# Binder changes against a Leuconostoc fallax amidase

The target was a permuted papain-like amidase of the YaeF/Yiix C92 family from Leuconostoc fallax, possibly a single domain of the enzyme.

Target sequence: MSISSYHNGDLLFVQASQQPLSQMIAQSTQNQTTVNVNYTHVAILEKSHDNFFVMHATHNKGCIRQKLTDFLHDQDTNVDVYRLCQKKLNYDTIINRAKALLGSPYNTSFDPDEPGYYCSSFIYEIFKPEHFFNLIPMQFGPRNTVLPDWKRYYALLHLPIPNGKLGNNPNSLLQDQRFQLISQIRI

Starting minibinder, 69 residues: SEKRERILERLDAMQDFLVDEIARLYEELKAAGNDDPEIEEEISENQEEGLSALEMFMLVRAGRWPKGL

Predicted complex (target, then binder):
């Protein structure tokens, strides 16, 4: 599949990687997958003239815009490109909302009362006026438990675990709307 | 197998010790001052160091050695 088939507003879903945070997210969101793939990151694609850019909330840089080629170079797992089936979207408006969030910090606590965005809450925010995505009670382990590494994570932040507070993850975005899989990019 | 279990227990103990020490340091630094930018920076550095160590322990526990060691 060539890059020329991509459109403004396509969503790039990154499969769970061997990175520790990706594994922690994957272990706590396994039961929410509907496509037999567990995703731990998501970004939005922008087409600007003949160039492609990606906007997303990144753990180490917050909300950034980077070239698609640089984004793909940073990944160590496959990237699946999805397109919303809904045809009545103004993607220029959505992309402009994403640009307005650039420079916002990453929300390392995942707590909705803290400033900034994590990957899927960035996507939720830019689509919020269209009411396309939902928030669900966050989980940090199976069966309403909290995995030990999440306990350590929040202890290191000196913050309470926001278990049960409303949030989302890349897999819940795929449950909330109908998507067409456009391509799978091998890394 | 018995040796692997002992190593994993030691890794768990090291992780828990580190988490406890950083939490104690946070309390000491927080008590030292409110809104002092030097204290806030030190808290952030300690949190960053703790998260990096957690990542290292997770890789070793999974049987992976961090790249560059």

All structures and outcomes here were computed, and none was measured in an experiment.

## Candidate 1

With p.Asp16Glu, in the binder's first helix, predicted affinity slipped. The change kept the negative charge and lengthened the side chain by one carbon. Neither this candidate nor the starting design could be placed reliably on the target, so no contact explained the loss. The starting design remained the parent.

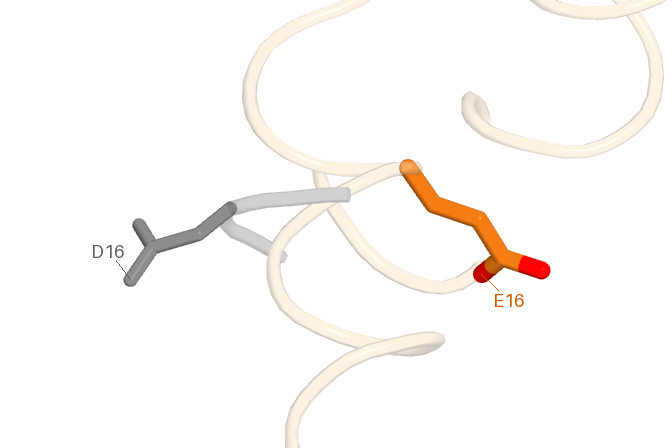
The p.Asp16Glu site, with the parent overlaid on the candidate's pose and no target residue near enough to draw; close-ups show old side chains in gray, new ones in orange and target residues in blue. Only one of the repeated predictions is pictured each time, with dashes for its possible hydrogen bonds; some don't hold up in repeat predictions, and the text doesn't count them.

## Candidate 2

The p.Ile7Val variant was predicted to bind less avidly than the parent. Valine shortened a hydrophobic side chain early in helix 1. Placement remained uncertain, leaving the cause unresolved, and the change was dropped.

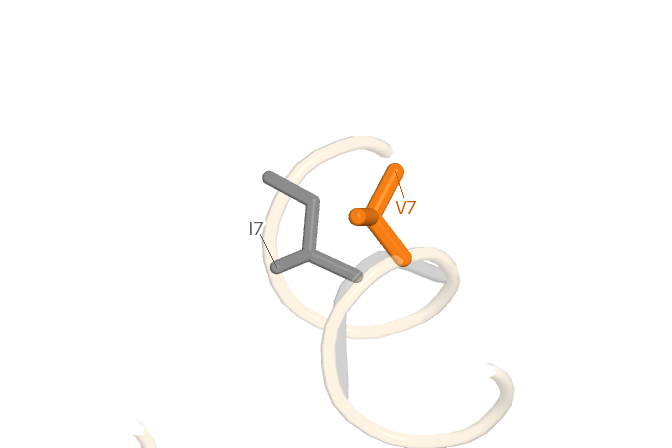
The p.Ile7Val site, with the parent overlaid on the candidate's pose and no target residue in range.

## Candidate 3

Computationally, the binder carrying p.Ile22Phe compared favorably with the parent. A credible complex emerged, with the new ring on helix 1 resting against target Leu156. Phenylalanine offers more reach and nonpolar surface than isoleucine, which may have helped settle the binder on this hydrophobic residue. This candidate became the parent.

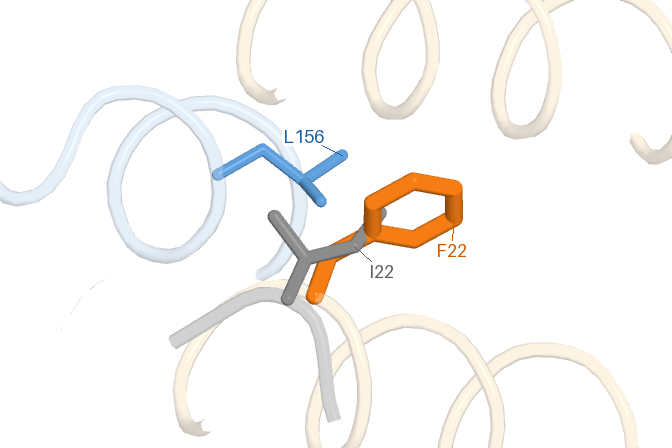
The p.Ile22Phe change beside target Leu156.

## Candidate 4

Taking on p.Arg64Gln brought a large predicted loss of binding. Arg64, in the loop after the binder's second helix, had lain against target Gln18. With the shorter, uncharged glutamine, the whole binding arrangement became uncertain. That peripheral contact did not readily explain so large an effect. The parent was kept.

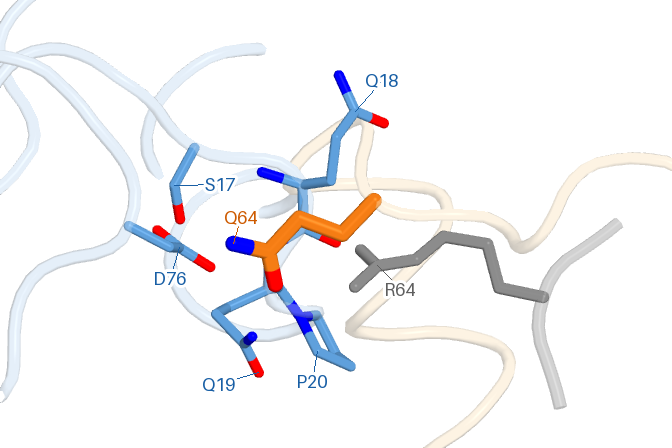
The p.Arg64Gln change, overlaid on the parent's pose near target Gln18, Gln19 and Pro20.

## Candidate 5

For predicted binding, the pair p.Tyr26Leu and p.Leu59Glu was strongly detrimental. Binder Tyr26 on helix 1 had met target His158, and Leu59 on helix 2 had covered target Pro20. The candidate had no dependable placement. A carboxylate is a poor partner for proline's nonpolar ring, but an aromatic contact was removed at the same time, so neither change could be blamed alone. Both were discarded.

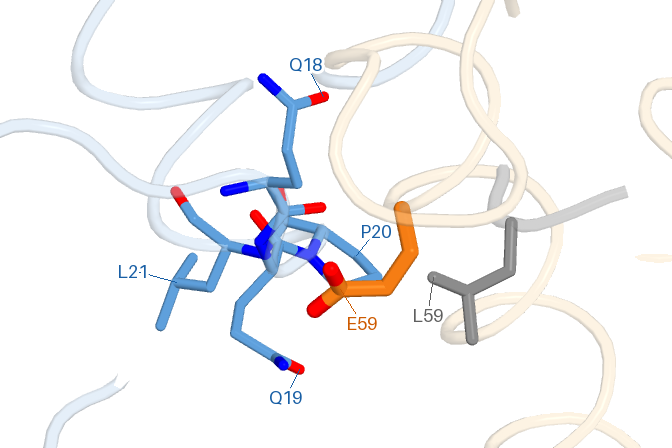
The p.Leu59Glu change, overlaid on the parent's pose near target Gln18, Gln19, Pro20 and Leu21.

## Candidate 6

When p.Gln15Met was made in helix 1, predicted binding went up. Gln15 had both touched target Arg152 and hydrogen-bonded to it, whereas methionine kept only the packing. Arginine has a hydrocarbon stem beneath its charged tip, and a flexible nonpolar neighbor may have suited it well enough to outweigh the lost bond. This candidate became the parent.

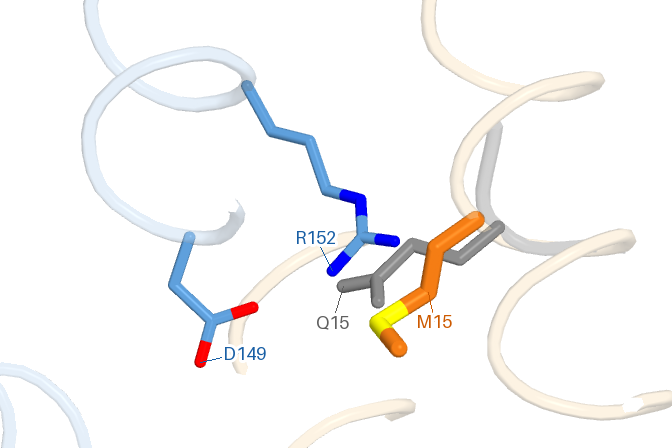
The p.Gln15Met change near target Asp149 and Arg152.

## Candidate 7

With p.Gln47Glu and p.Leu59Ile, both in helix 2, predicted affinity fell sharply. Binder Gln47 had hydrogen-bonded to the backbone of target Leu157, and Leu59 had sat against target Pro20. The candidate no longer docked convincingly. Glutamate lacks glutamine's hydrogen-bond donor, while isoleucine branches closer to the backbone than leucine. Either difference could have mattered, and neither change was kept.

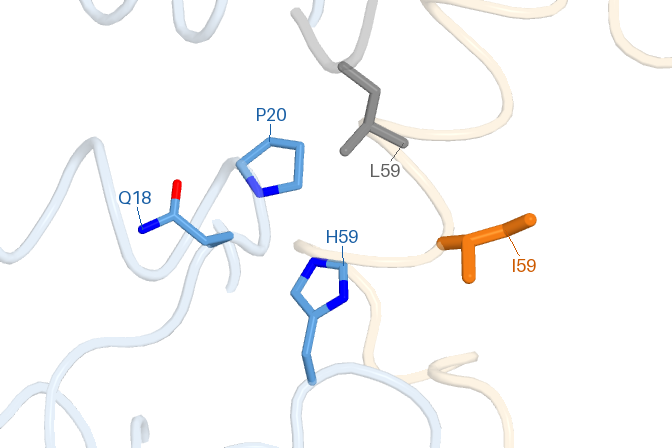
The p.Leu59Ile change, overlaid on the parent's pose near target Gln18, Pro20 and His59.

## Candidate 8

The p.Tyr26Lys variant was expected to bind far less avidly than the parent. A flexible, positive side chain replaced the ring that had leaned on target His158, and the binder's position became unreliable. This parent may have depended on that ring to steady its pose. The parent stayed unchanged.

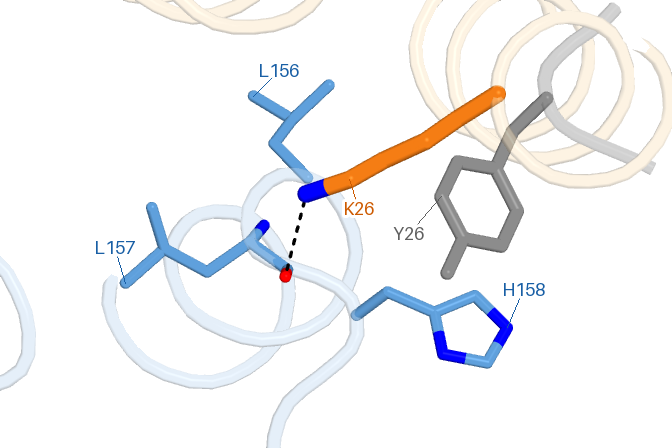
The p.Tyr26Lys change, overlaid on the parent's pose near target Leu156, Leu157 and His158.

## Candidate 9

Computationally, the binder carrying both p.Tyr26Lys and p.Ser52Glu bound more favorably than the parent. Lys26 gave up tyrosine's contact with target His158 and found no steady replacement. Position 52, on helix 2, had no lasting target contact as either serine or glutamate.

The interface shifted elsewhere. Binder Phe22 moved from target Leu156 to His158, Met15 gained Leu156, and Gln47 settled against Leu157. Binder Asp16 lost its salt bridge to target Arg152, and Val19 also left that arginine.

Since p.Tyr26Lys alone had hurt the same parent, p.Ser52Glu made the difference in this pairing, though it was never tried by itself. Its effect was presumably indirect, perhaps through glutamate's greater helix propensity or its charge. Both changes were carried forward into the new parent.

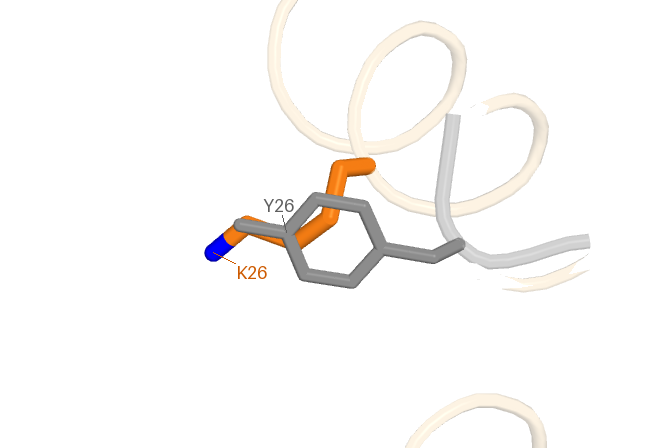
The p.Tyr26Lys site, with the parent overlaid on the candidate's pose and no target residue in range.

## Candidate 10

Adding p.Ala53Leu left predicted binding about the same. Neither side chain at this helix 2 position engaged the target consistently, so the extra hydrophobic surface apparently had nothing to cover. The parent was retained.

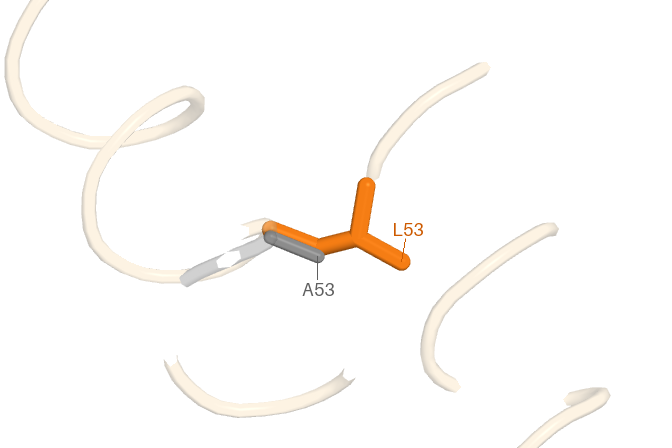
The p.Ala53Leu site, with no target residue close enough to show.

## Candidate 11

For modelled binding, p.Leu51Glu together with p.Glu55Leu was highly detrimental. On helix 2, Leu51 had nestled against target Tyr153 and Leu157, while Glu55 had contacted target Pro20. The candidate lacked a trustworthy pose. Putting a charge against that aromatic and aliphatic patch was a plausible cause, but the two changes were not separated. Both were dropped.

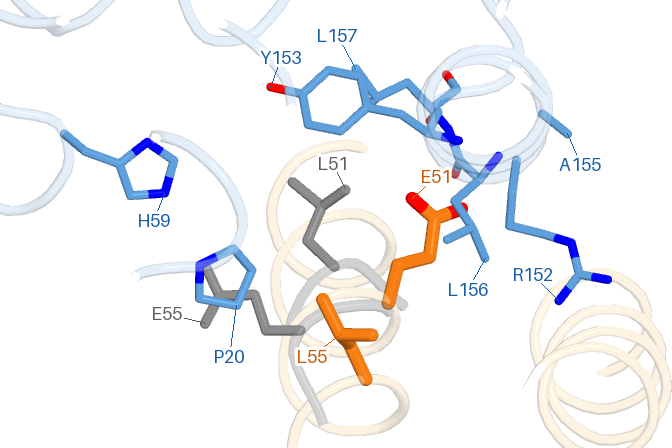
The p.Leu51Glu and p.Glu55Leu changes, overlaid on the parent's pose near target Pro20, Tyr153, Leu156 and Leu157.

## Candidate 12

When p.Phe22Thr and p.Gly50Ile were made, predicted binding went down steeply. The small, polar Thr22 on helix 1 did not maintain phenylalanine's contact with target His158. On helix 2, Ile50 pressed against target Leu156, which glycine had only grazed.

Meanwhile, binder Gln47 lost its hydrogen bond to the target Leu157 backbone, and Leu54 parted from target Arg152. Added bulk may have displaced helix 2, or the missing ring may have loosened the fit. The new hydrophobic contact did not compensate, and the parent stood.

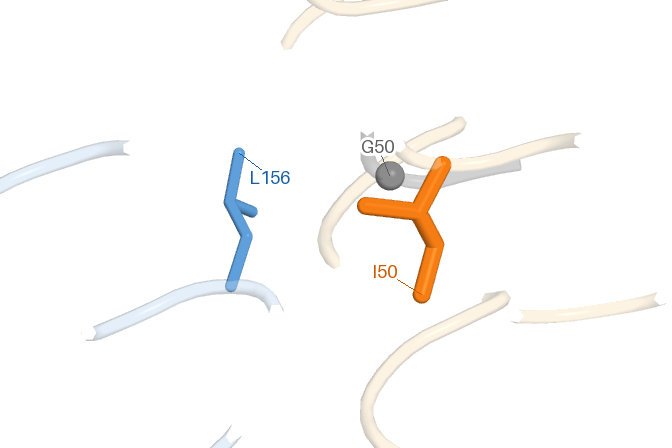
The p.Gly50Ile change beside target Leu156.

## Candidate 13

With p.Arg64Ser, predicted affinity was roughly preserved. The short serine gave up the binder loop's contact with target Gln18, suggesting that this parent did not need it. Glutamine here had been very costly in an earlier parent, and the contacts did not show whether the residue or the background accounted for the difference. Arg64 was kept.

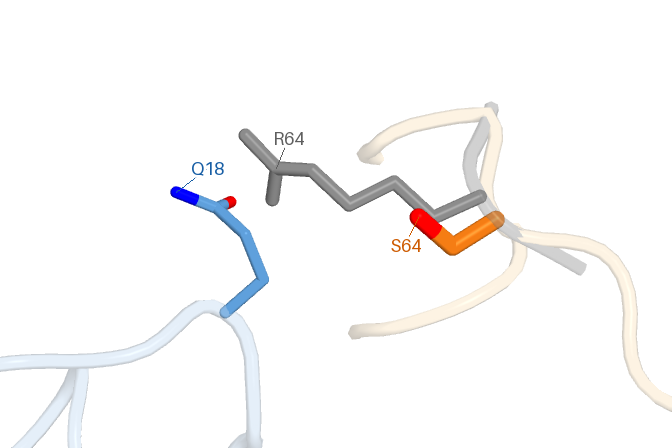
The p.Arg64Ser change near target Gln18.

## Candidate 14

The p.Leu59Val variant was predicted to bind much less avidly than the parent. Valine still touched target Pro20, so the mere presence of a contact did not explain the result. Being shorter and beta-branched, it may have fitted the proline less well or weakened helix 2. This agreed with the losses in the paired candidates carrying glutamate or isoleucine here. Leu59 stayed.

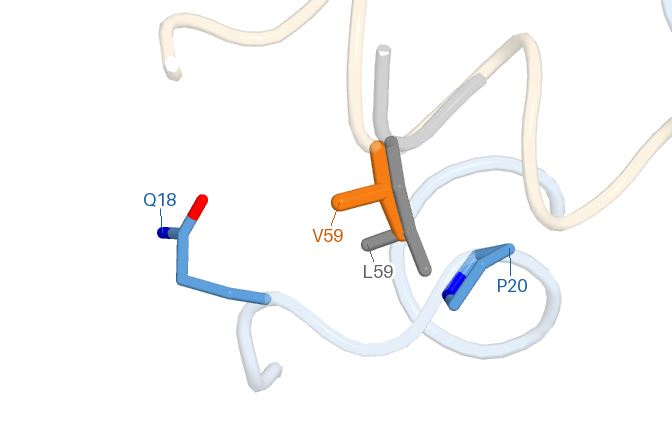
The p.Leu59Val change near target Gln18 and Pro20.

## Candidate 15

Computationally, the binder carrying p.Ala23Gly compared very unfavorably with the parent. Ala23 on helix 1 had made no steady target contact, and glycine only brushed target His158.

Larger differences lay elsewhere. Binder Asp16 regained its salt bridge to target Arg152, Val19 returned to that arginine, and Phe22 swung from His158 back to Leu156. Met15 lost target Leu156, and Gln47 lost its bond to the Leu157 backbone. Glycine may have loosened the helix, allowing a partial return to the earlier arrangement. The change was rejected.

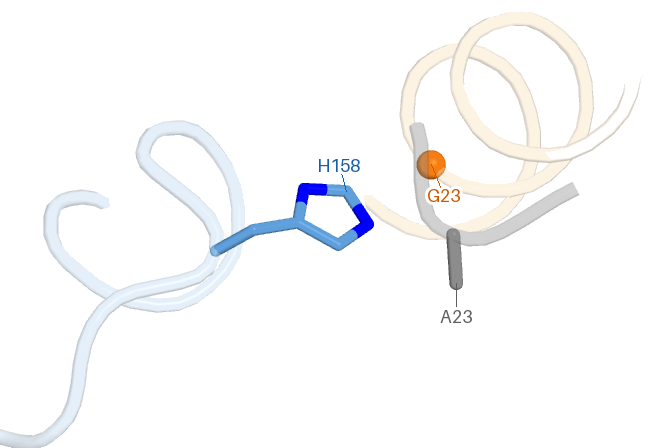
The p.Ala23Gly change near target His158, with the parent overlaid on the candidate's pose.

## The final design

Candidate 9 was the best overall, carrying p.Gln15Met, p.Ile22Phe, p.Tyr26Lys and p.Ser52Glu. It had a confidently modelled interface and far better predicted binding than the starting design.

Final sequence: SEKRERILERLDAMMDFLVDEFARLKEELKAAGNDDPEIEEEISENQEEGLEALEMFMLVRAGRWPKGL

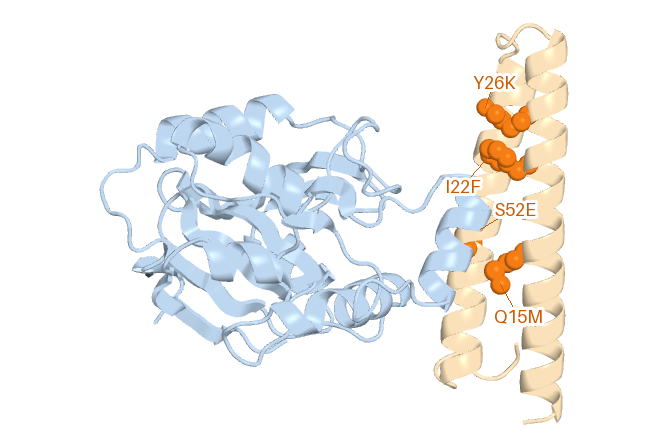
The final complex, with the target in pale blue, the binder in pale orange and side chains that differ from the start as orange spheres.

## What the predictions favored for this target

The predictions favored mostly nonpolar coverage of the target surface from Arg152 to His158. Helix 1 supplied a flexible Met15 against target Arg152 and Leu156, and an aromatic Phe22 against His158. Its Val19 met target Ala155, Leu156 and His158, with a backbone hydrogen bond to the histidine. Helix 2 supplied Leu51 against target Tyr153 and Leu157, and Leu54 against Arg152, Tyr153 and Leu156.

A second patch centered on target Pro20, covered by binder Glu55, Met58 and Leu59, with Met58 also reaching target Met24 and Asp149. Leucine was preferred at binder position 59.

Polar contacts completed the interface: salt bridges joined binder Asp12 to target Arg152 and binder Arg61 to target Asp149, and the Gln47 amide bonded to the target Leu157 backbone. The roles of binder positions 12, 19, 54, 58 and 61 rested on the structure alone, since none was varied.

The predictions favored keeping Glu52 alongside Lys26, and tolerated leucine at binder position 53 and serine at 64. They argued against glycine at 23, valine at 59 and, in an earlier parent, glutamine at 64. Less certainly, because the changes came in pairs, they disfavored glutamate at 47, 51 or 59, loss of the ring at 22, and added bulk at 50.